The starting design is an 82-residue minibinder whose three helices lie against a largely helical face of its target, the Nitrosopumilus output domain-containing protein from a Thermoprotei archaeon.

Target sequence: MGLPTRARLVKEAVDEALSLFGPSVREVVYYHCEVKFGVKREEVVFRLGELMSCLEEIFSEASKVVERQILDRLSVKLKVDLKGRGLRELAEGLEELLASL

Starting binder sequence: NDEEAIEALSGLSKEEKILLYKGMKSFKKKLISEAEARELYLEENEDEEEGEDEDEDEEEEKKLRIFIRLLREFIELIRKLI

Structure prediction before any mutation:
Amino acid sequence: MGLPTRARLVKEAVDEALSLFGPSVREVVYYHCEVKFGVKREEVVFRLGELMSCLEEIFSEASKVVERQILDRLSVKLKVDLKGRGLRELAEGLEELLASL
Amino acid sequence: NDEEAIEALSGLSKEEKILLYKGMKSFKKKLISEAEARELYLEENEDEEEGEDEDEDEEEEKKLRIFIRLLREFIELIRKLI
């Protein structure tokens, strides 16, 4: 599984998690991230820390629920155990995650 | 689609649904306040806004109104599932 393939799977996990509550919530999240944090939709896969900050502003304490939805899907798609890790922790090791299993 | 959203929401605990409900209501209020402020500005500056930035302001107001409507529907869905 190459680097572009893994980045695509991360993007899919984020899109799917945000879409579970309808496309409206997904579009609001992406709009807010771009306007407030300068994170373009295609950049989200590389800037998960900023994505987490955006979720916290939108969802407050419920951001943890959304974070868990993303992590659950990512764990399945990448076949990696992400138990006990958050999006910010993943962002710190993101380059290594995207490059290998 | 509504079936996937219902399934996802049904998988949350009651406490998690309540947190999501409150967070989404708070964010919707922020967007409503932004839309109301923009509407008031446009009404007070109707003649000044024509011809220059009118299209851009109208597109952003339409987007905010769409988001508010869709958030309202999502919030009601959460309430029904609590």

All structures and binding outcomes here are computed predictions, not measurements.

Binder residues from all three helices (Ala5, Ala8, Leu9, Leu20 and Phe74) gather around the target's Phe21. Along the second helix, Glu16 forms a salt bridge with target Arg68, while Leu20, Met24 and Phe27 cover a hydrophobic patch around target Ile58 and Phe59. The third helix rests on target Ser24, Val25, Val28 and Tyr31. Every change below is made in the binder, and each variant is built from and compared with the best design so far, called the incumbent.

## Variant 1: position 9

Problem: Hypothetically, would asparagine in place of Leu9 make this binder worse at binding the target or better?

Solution: Worse, by prediction. Leu9, in the first helix, lies against target Phe21, and with asparagine the binder has no reliable placement. A polar amide is probably a poor partner for that aromatic ring.

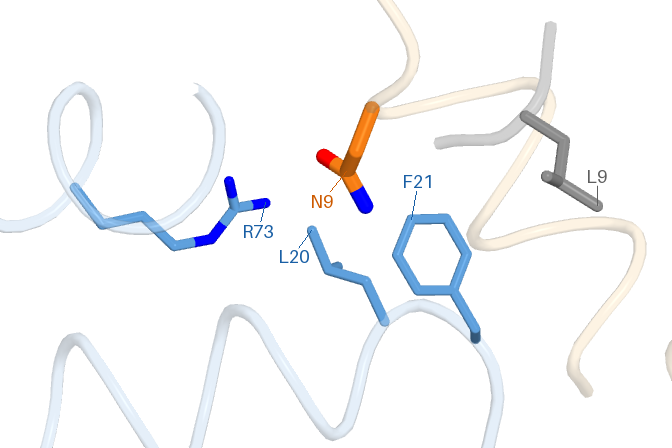
Asparagine (orange) in place of Leu9 (gray), overlaid on the earlier pose, with target Leu20, Phe21 and Arg73 in blue. Only one of the repeated predictions is pictured each time, with dashes for its possible hydrogen bonds; only those that persist from model to model count as bonds in the text.

## Variant 2: positions 8 and 19

Problem: Do tryptophan in place of Ala8 and tyrosine in place of Leu19 make the binder stickier to the target?

Solution: No, it is predicted to be less sticky. Ala8 meets target Leu20 and Phe21, while Leu19 meets target Glu61 and Ala62. With both enlarged, the binding arrangement becomes uncertain. Crowding is plausible, though neither change can be singled out.

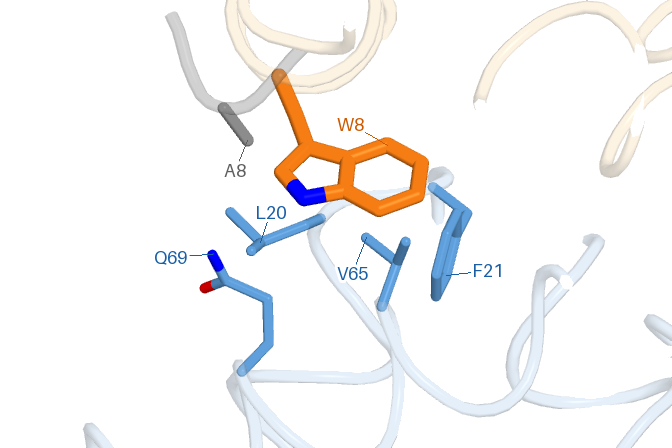
Tryptophan in place of Ala8, with target Leu20, Phe21, Val65 and Gln69.

## Variant 3: position 16

Problem: Is the variant with arginine in place of Glu16 a stronger binder than the incumbent?

Solution: No, it is computed to be much weaker. Glu16 leans on target Val65 and pairs with target Arg68, whereas the variant finds no convincing fit. Reversing the charge likely turns attraction into repulsion.

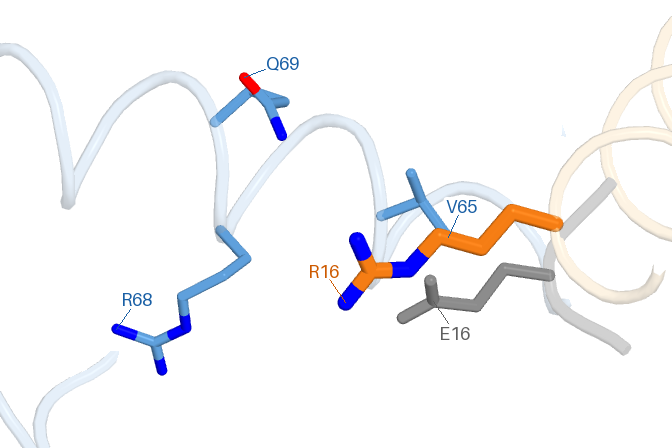
Arginine in place of Glu16, with target Val65, Arg68 and Gln69.

## Variant 4: position 60

Problem: How does the variant with tyrosine in place of Glu60 stack up against the incumbent?

Solution: Ahead of it on predicted binding. Glu60, in the third helix, only grazes target Tyr31. Tyrosine settles against both Tyr31 and Val35, probably because its ring offers them more nonpolar surface. Elsewhere, binder Glu34 gains a salt bridge to target Lys36, and binder Phe67 loses touch with target Glu27. This variant becomes the incumbent.

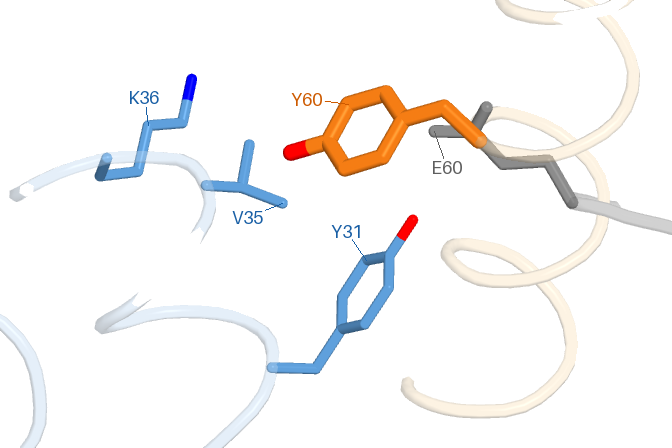
Tyrosine in place of Glu60, with target Tyr31, Val35 and Lys36.

## Variant 5: positions 19 and 20

Problem: Would arginine in place of both Leu19 and Leu20 make binding worse or better?

Solution: Far worse, in the prediction. Both leucines touch target Ala62, and binder Leu20 also reaches target Phe21 and Phe59. No dependable complex emerges with the arginines, presumably because burying charges in this oily patch is costly.

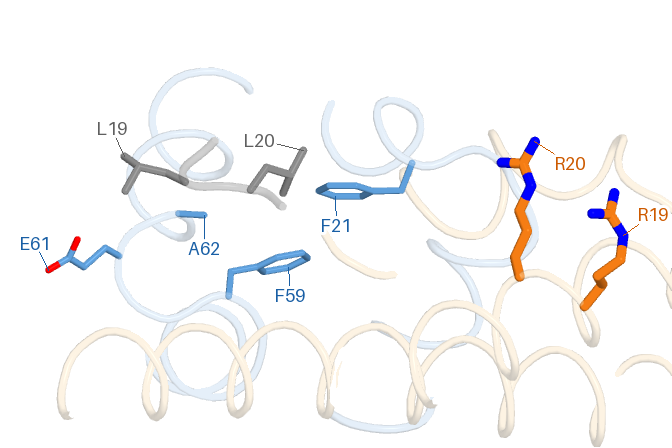
Arginines in place of Leu19 and Leu20, overlaid on the earlier pose, with target Phe21, Phe59, Glu61 and Ala62.

## Variant 6: positions 1, 16 and 60

Problem: Do alanine in place of Asn1, arginine in place of Glu16 and isoleucine in place of Tyr60 make the binder stickier?

Solution: No, it is modelled as far less sticky. Asn1 only skims target Pro23, Glu16 now rests on target Val65 without its salt bridge, and Tyr60 covers target Tyr31 and Val35. The new contacts cannot be trusted. Arg16 was damaging alone and may be enough to explain this.

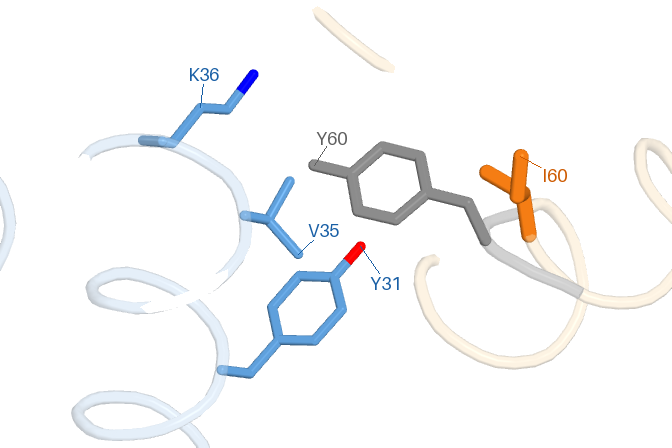
Isoleucine in place of Tyr60, with target Tyr31, Val35 and Lys36.

## Variant 7: position 20

Problem: Does phenylalanine in place of Leu20 give a stronger binder than the incumbent?

Solution: No, a weaker one is predicted. The ring keeps leucine's contacts with target Phe21, Phe59 and Ala62 and adds Val65 and Val66, but binder Tyr60 slips off target Val35. The extra bulk may shift how the binder sits, so touching more residues need not help.

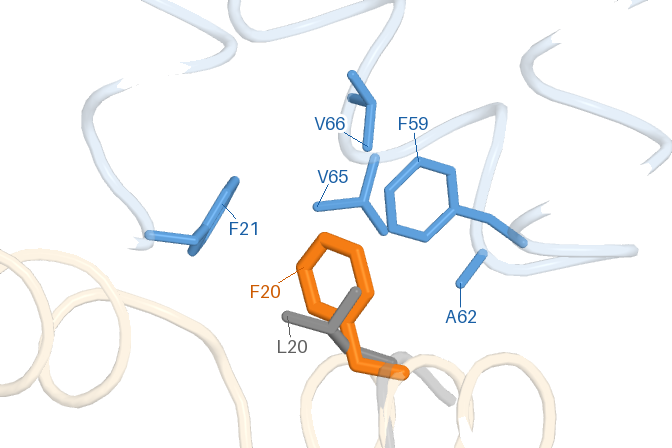
Phenylalanine in place of Leu20, with target Phe21, Phe59, Ala62, Val65 and Val66.

## Variant 8: positions 23 and 70

Problem: With isoleucine in place of Gly23 and tyrosine in place of Leu70, how does the variant compare with the incumbent?

Solution: Far behind it on computed binding. Gly23 lightly brushes target Ile58 and Phe59, and Leu70 sits on target Ser24. The variant has no clear seat on the target. Glycine may leave room for close approach, but either larger side chain could be responsible.

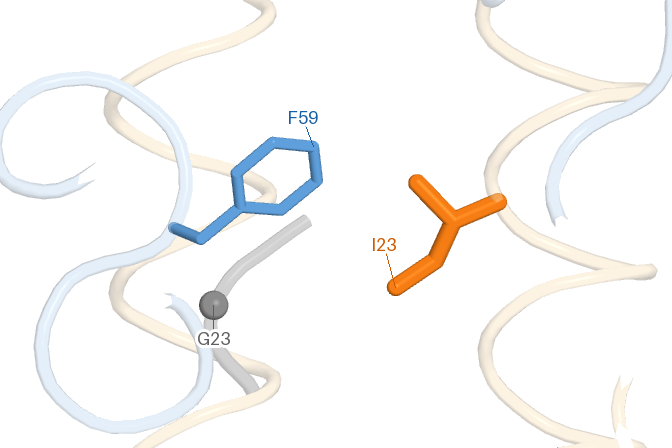
Isoleucine in place of Gly23, overlaid on the earlier pose, with target Phe59.

## Variant 9: positions 30, 70 and 71

Problem: Would proline in place of Lys30, isoleucine in place of Leu70 and methionine in place of Leu71 worsen or improve binding?

Solution: They are expected to worsen it greatly. Lys30 hydrogen-bonds to the backbone of target Glu57, Leu70 contacts target Ser24, and Leu71 just reaches target Val25. The variant's position is unresolved. Proline cannot supply that bond and tends to break helices, making it a likely but unproven cause.

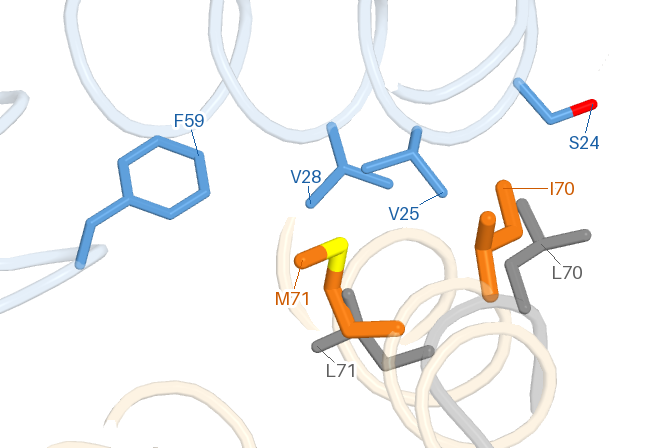
Isoleucine in place of Leu70 and methionine in place of Leu71, overlaid on the earlier pose, with target Ser24, Val25, Val28 and Phe59.

## Variant 10: positions 20 and 60

Problem: Do alanine in place of Leu20 and phenylalanine in place of Tyr60 make the binder stickier?

Solution: No, predicted stickiness falls steeply, and no credible fit remains. Alanine probably underfills leucine's space among target Phe21, Phe59 and Ala62. Losing tyrosine's hydroxyl near target Tyr31 and Val35 seems milder, but is not tested separately.

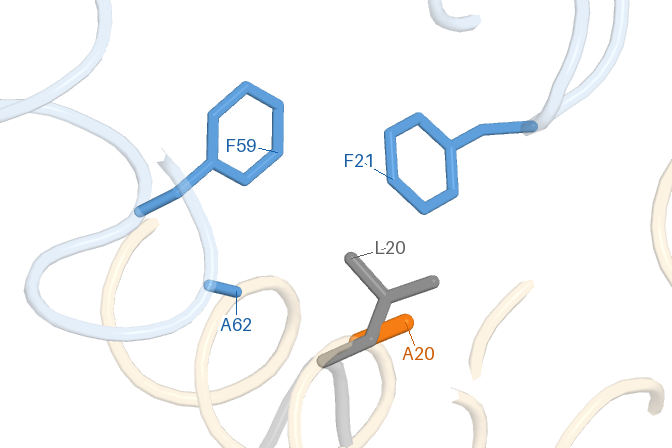
Alanine in place of Leu20, with target Phe21, Phe59 and Ala62.

## Variant 11: positions 16, 20 and 23

Problem: Is the binder stronger with lysine in place of Glu16, phenylalanine in place of Leu20 and alanine in place of Gly23?

Solution: No, it is modelled as much weaker. The original residues line the second helix, facing the target from Val65 to Ile58, and their replacements cannot be placed reliably. Phe20 and a positive charge at position 16 each hurt alone, so both may contribute. The role of Ala23 is unknown.

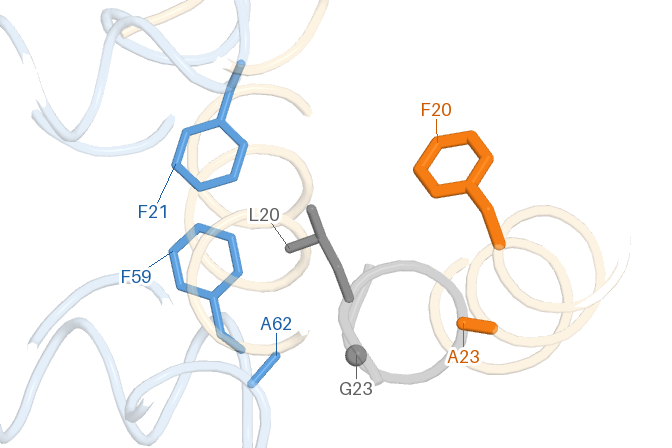
Phenylalanine in place of Leu20 and alanine in place of Gly23, overlaid on the earlier pose, with target Phe21, Phe59 and Ala62.

## Variant 12: position 67

Problem: Where does proline in place of Phe67 leave the variant relative to the incumbent?

Solution: Behind it on predicted binding. Phe67 lies against target Val28 and Tyr31, while proline scarcely reaches Val28. Binder Lys30, Glu34 and Tyr60 also lose their respective links to target Glu57, Lys36 and Tyr31, suggesting that a distorted third helix disturbs the wider interface.

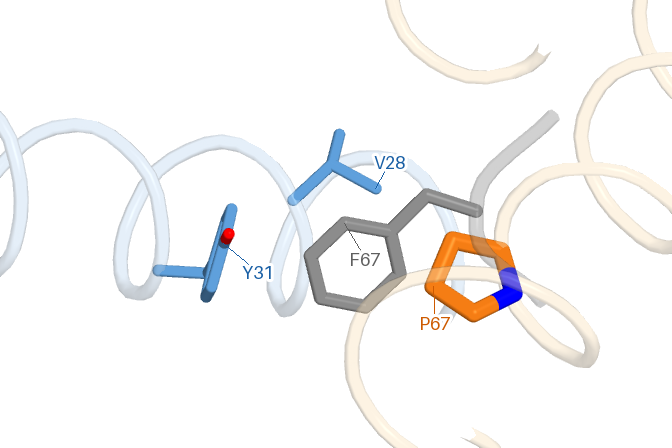
Proline in place of Phe67, with target Val28 and Tyr31.

## Variant 13: position 27

Problem: Hypothetically, would isoleucine in place of Phe27 make binding worse or better?

Solution: Much worse, as computed. Phe27 nestles against target His32 and Ile58, and with isoleucine no well-defined complex appears. Hydrophobicity alone seems insufficient here, and the ring's reach and flat shape probably matter.

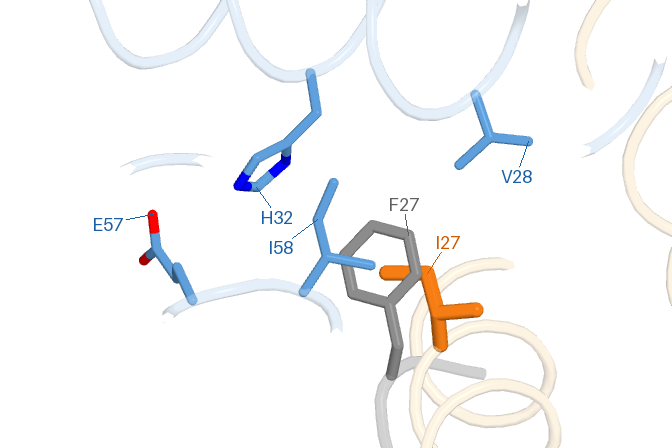
Isoleucine in place of Phe27, with target Val28, His32, Glu57 and Ile58.

## Variant 14: positions 5 and 27

Problem: Do threonine in place of Ala5 and glutamine in place of Phe27 make the binder stickier?

Solution: No, it is expected to be far less sticky, and its placement is doubtful. Ala5 only grazes target Leu20, Phe21 and Gly22. Removing the ring from target His32 and Ile58 again is the likelier cause, although threonine may contribute.

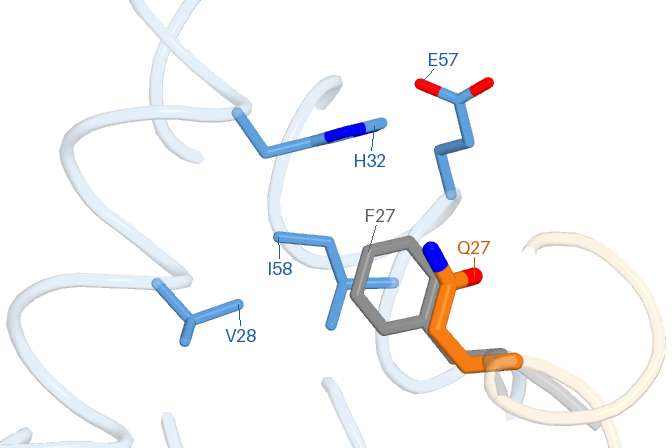
Glutamine in place of Phe27, overlaid on the earlier pose, with target Val28, His32, Glu57 and Ile58.

## Variant 15: position 70

Problem: Is the variant with glutamate in place of Leu70 a stronger binder than the incumbent?

Solution: No, it is predicted to be weaker. Both side chains rest on target Ser24, so the contacts do not explain the drop. A negative charge may be unwelcome near target Val28.

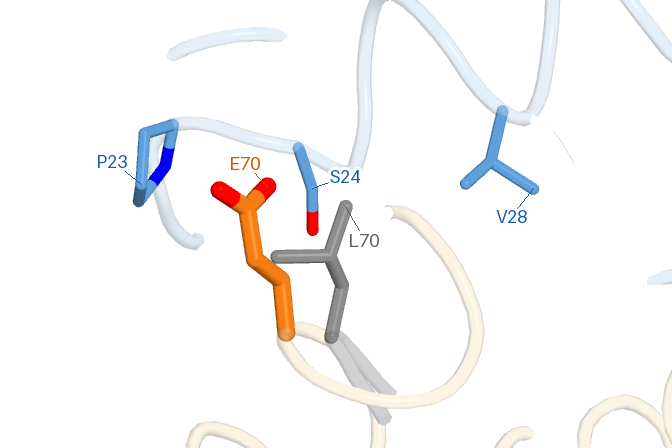
Glutamate in place of Leu70, with target Pro23, Ser24 and Val28.

## Variant 16: positions 12, 67 and 70

Problem: How does the variant with phenylalanine in place of Leu12, serine in place of Phe67 and histidine in place of Leu70 stack up?

Solution: Roughly level on modelled binding. Phe12, in a loop, keeps leucine's contacts with target Leu20 and Val65 and adds Gln69. Ser67 retains target Val28 but loses Tyr31, and His70 stays on target Ser24. Gains and losses may cancel, and the incumbent stands.

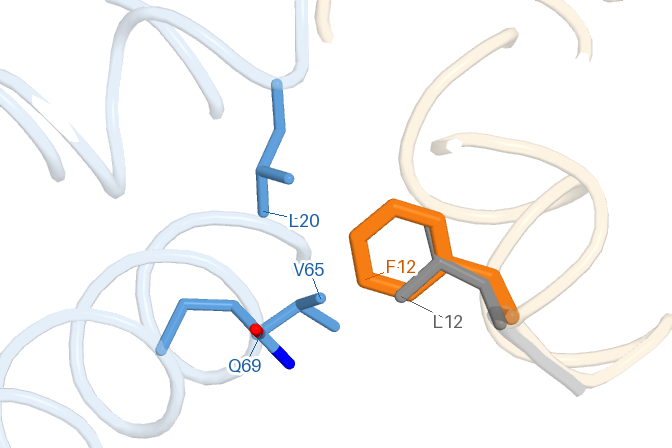
Phenylalanine in place of Leu12, with target Leu20, Val65 and Gln69.

## Variant 17: position 67

Problem: Would leucine in place of Phe67 make binding worse or better?

Solution: Worse, by prediction. Leucine holds target Val28 but gives up Tyr31, apparently without a compensating interaction of its own. Binder Leu19 picks up target Glu61, but binder Leu20 loses target Phe21 and binder Tyr60 loses target Val35.

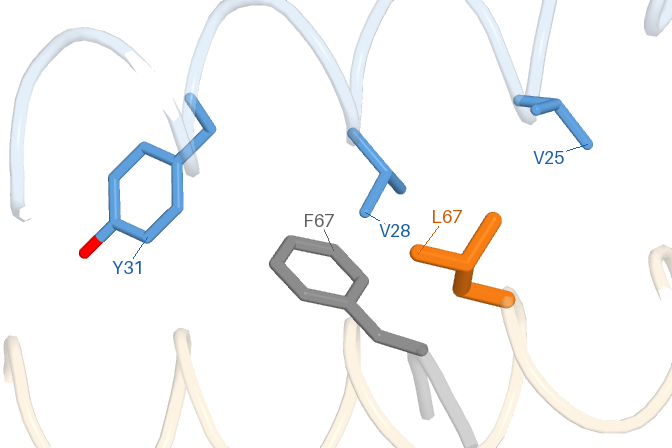
Leucine in place of Phe67, with target Val25, Val28 and Tyr31.

## Variant 18: positions 12, 19 and 67

Problem: Do phenylalanine in place of Leu12, alanine in place of Leu19 and aspartate in place of Phe67 make the binder stickier?

Solution: Yes, it is predicted to be far stickier. Phe12 trades target Leu20 for the aromatic Phe21 while keeping Val65, and Ala19 still touches target Ala62. Asp67 keeps target Val28 and loses Tyr31, but hydrogen-bonds to target His32, a natural partner for a carboxylate.

Binder Met24 also gains contact with target Ile58, binder Leu31 meets target His32, and binder Lys30 forms a salt bridge with target Glu57. The smaller side chains may let the helices settle closer, but no single change can take the credit. All three pass into the new incumbent.

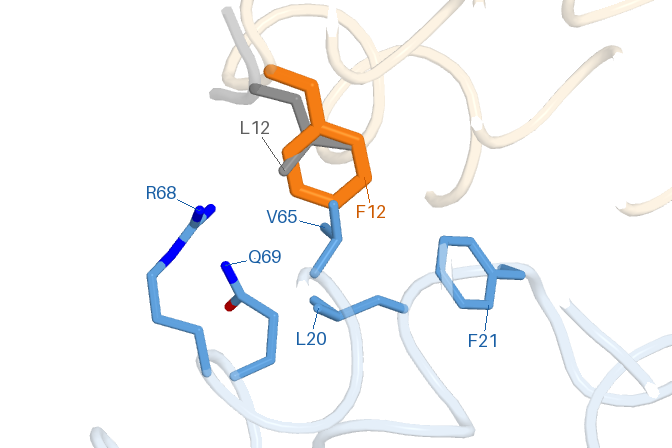
Phenylalanine in place of Leu12, with target Leu20, Phe21, Val65, Arg68 and Gln69.

## Variant 19: positions 5 and 70

Problem: Is the variant with valine in place of Ala5 and isoleucine in place of Leu70 a stronger binder than the incumbent?

Solution: Yes, it is computed to be stronger. Val5 touches target Phe21, as alanine does. Ile70 adds target Val25 to the incumbent's contacts with Ser24 and Val28, and binder Phe12 gains target Gln69. The branched side chains may fit these mostly nonpolar surfaces more snugly, though their effects cannot be separated. Both are kept.

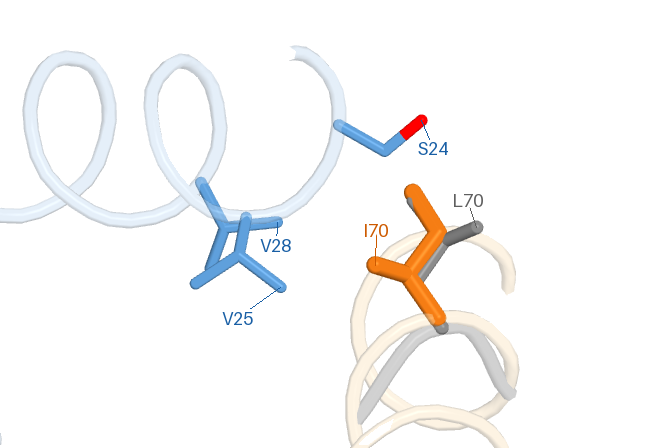
Isoleucine in place of Leu70, with target Ser24, Val25 and Val28.

## What the target wants

Variant 19 is the best design overall, with a confidently modelled interface and far better predicted binding than the start. It carries Val5, Phe12, Ala19, Tyr60, Asp67 and Ile70.

Final binder sequence: NDEEVIEALSGFSKEEKIALYKGMKSFKKKLISEAEARELYLEENEDEEEGEDEDEDEEYEKKLRIDIRILREFIELIRKLI

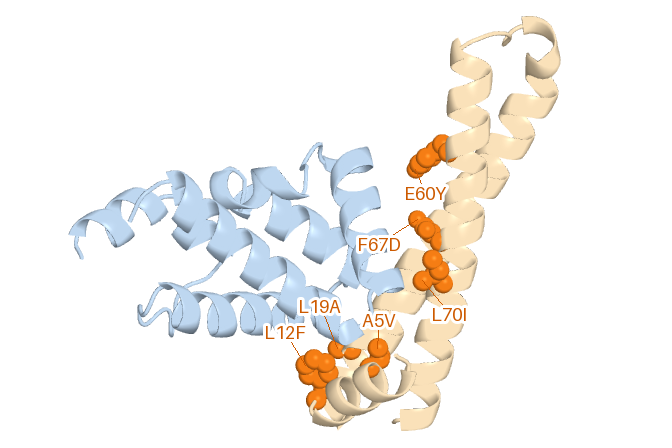
The whole final complex, with the target in pale blue, the binder in pale orange and side chains that differ from the start as orange spheres.

The predictions favor hydrophobic side chains around target Phe21, supplied by binder Val5, Leu9, Phe12, Leu20 and Phe74. Over target Ile58 and Phe59, where binder Met24 also sits, they favor specific shapes: leucine at position 20 and a phenylalanine ring at 27. On the third helix they favor tyrosine at 60 against target Tyr31 and an aliphatic side chain at 70.

Polar binder residues fit where they have partners: Lys30 with target Glu57, Glu34 with target Lys36, and Asp67 with target His32. Phe12, Ala19 and Asp67 are supported only as a group, and Val5 and Ile70 only as a pair.

In the binder, the predictions argue against a polar amide at 9, positive charge at 16, extra bulk at 20, losing the ring at 27, proline or leucine at 67, and glutamate at 70. Less certainly, since these changes come only in combinations, they also discourage shrinking or charging position 20, enlarging Gly23 and putting proline at 30.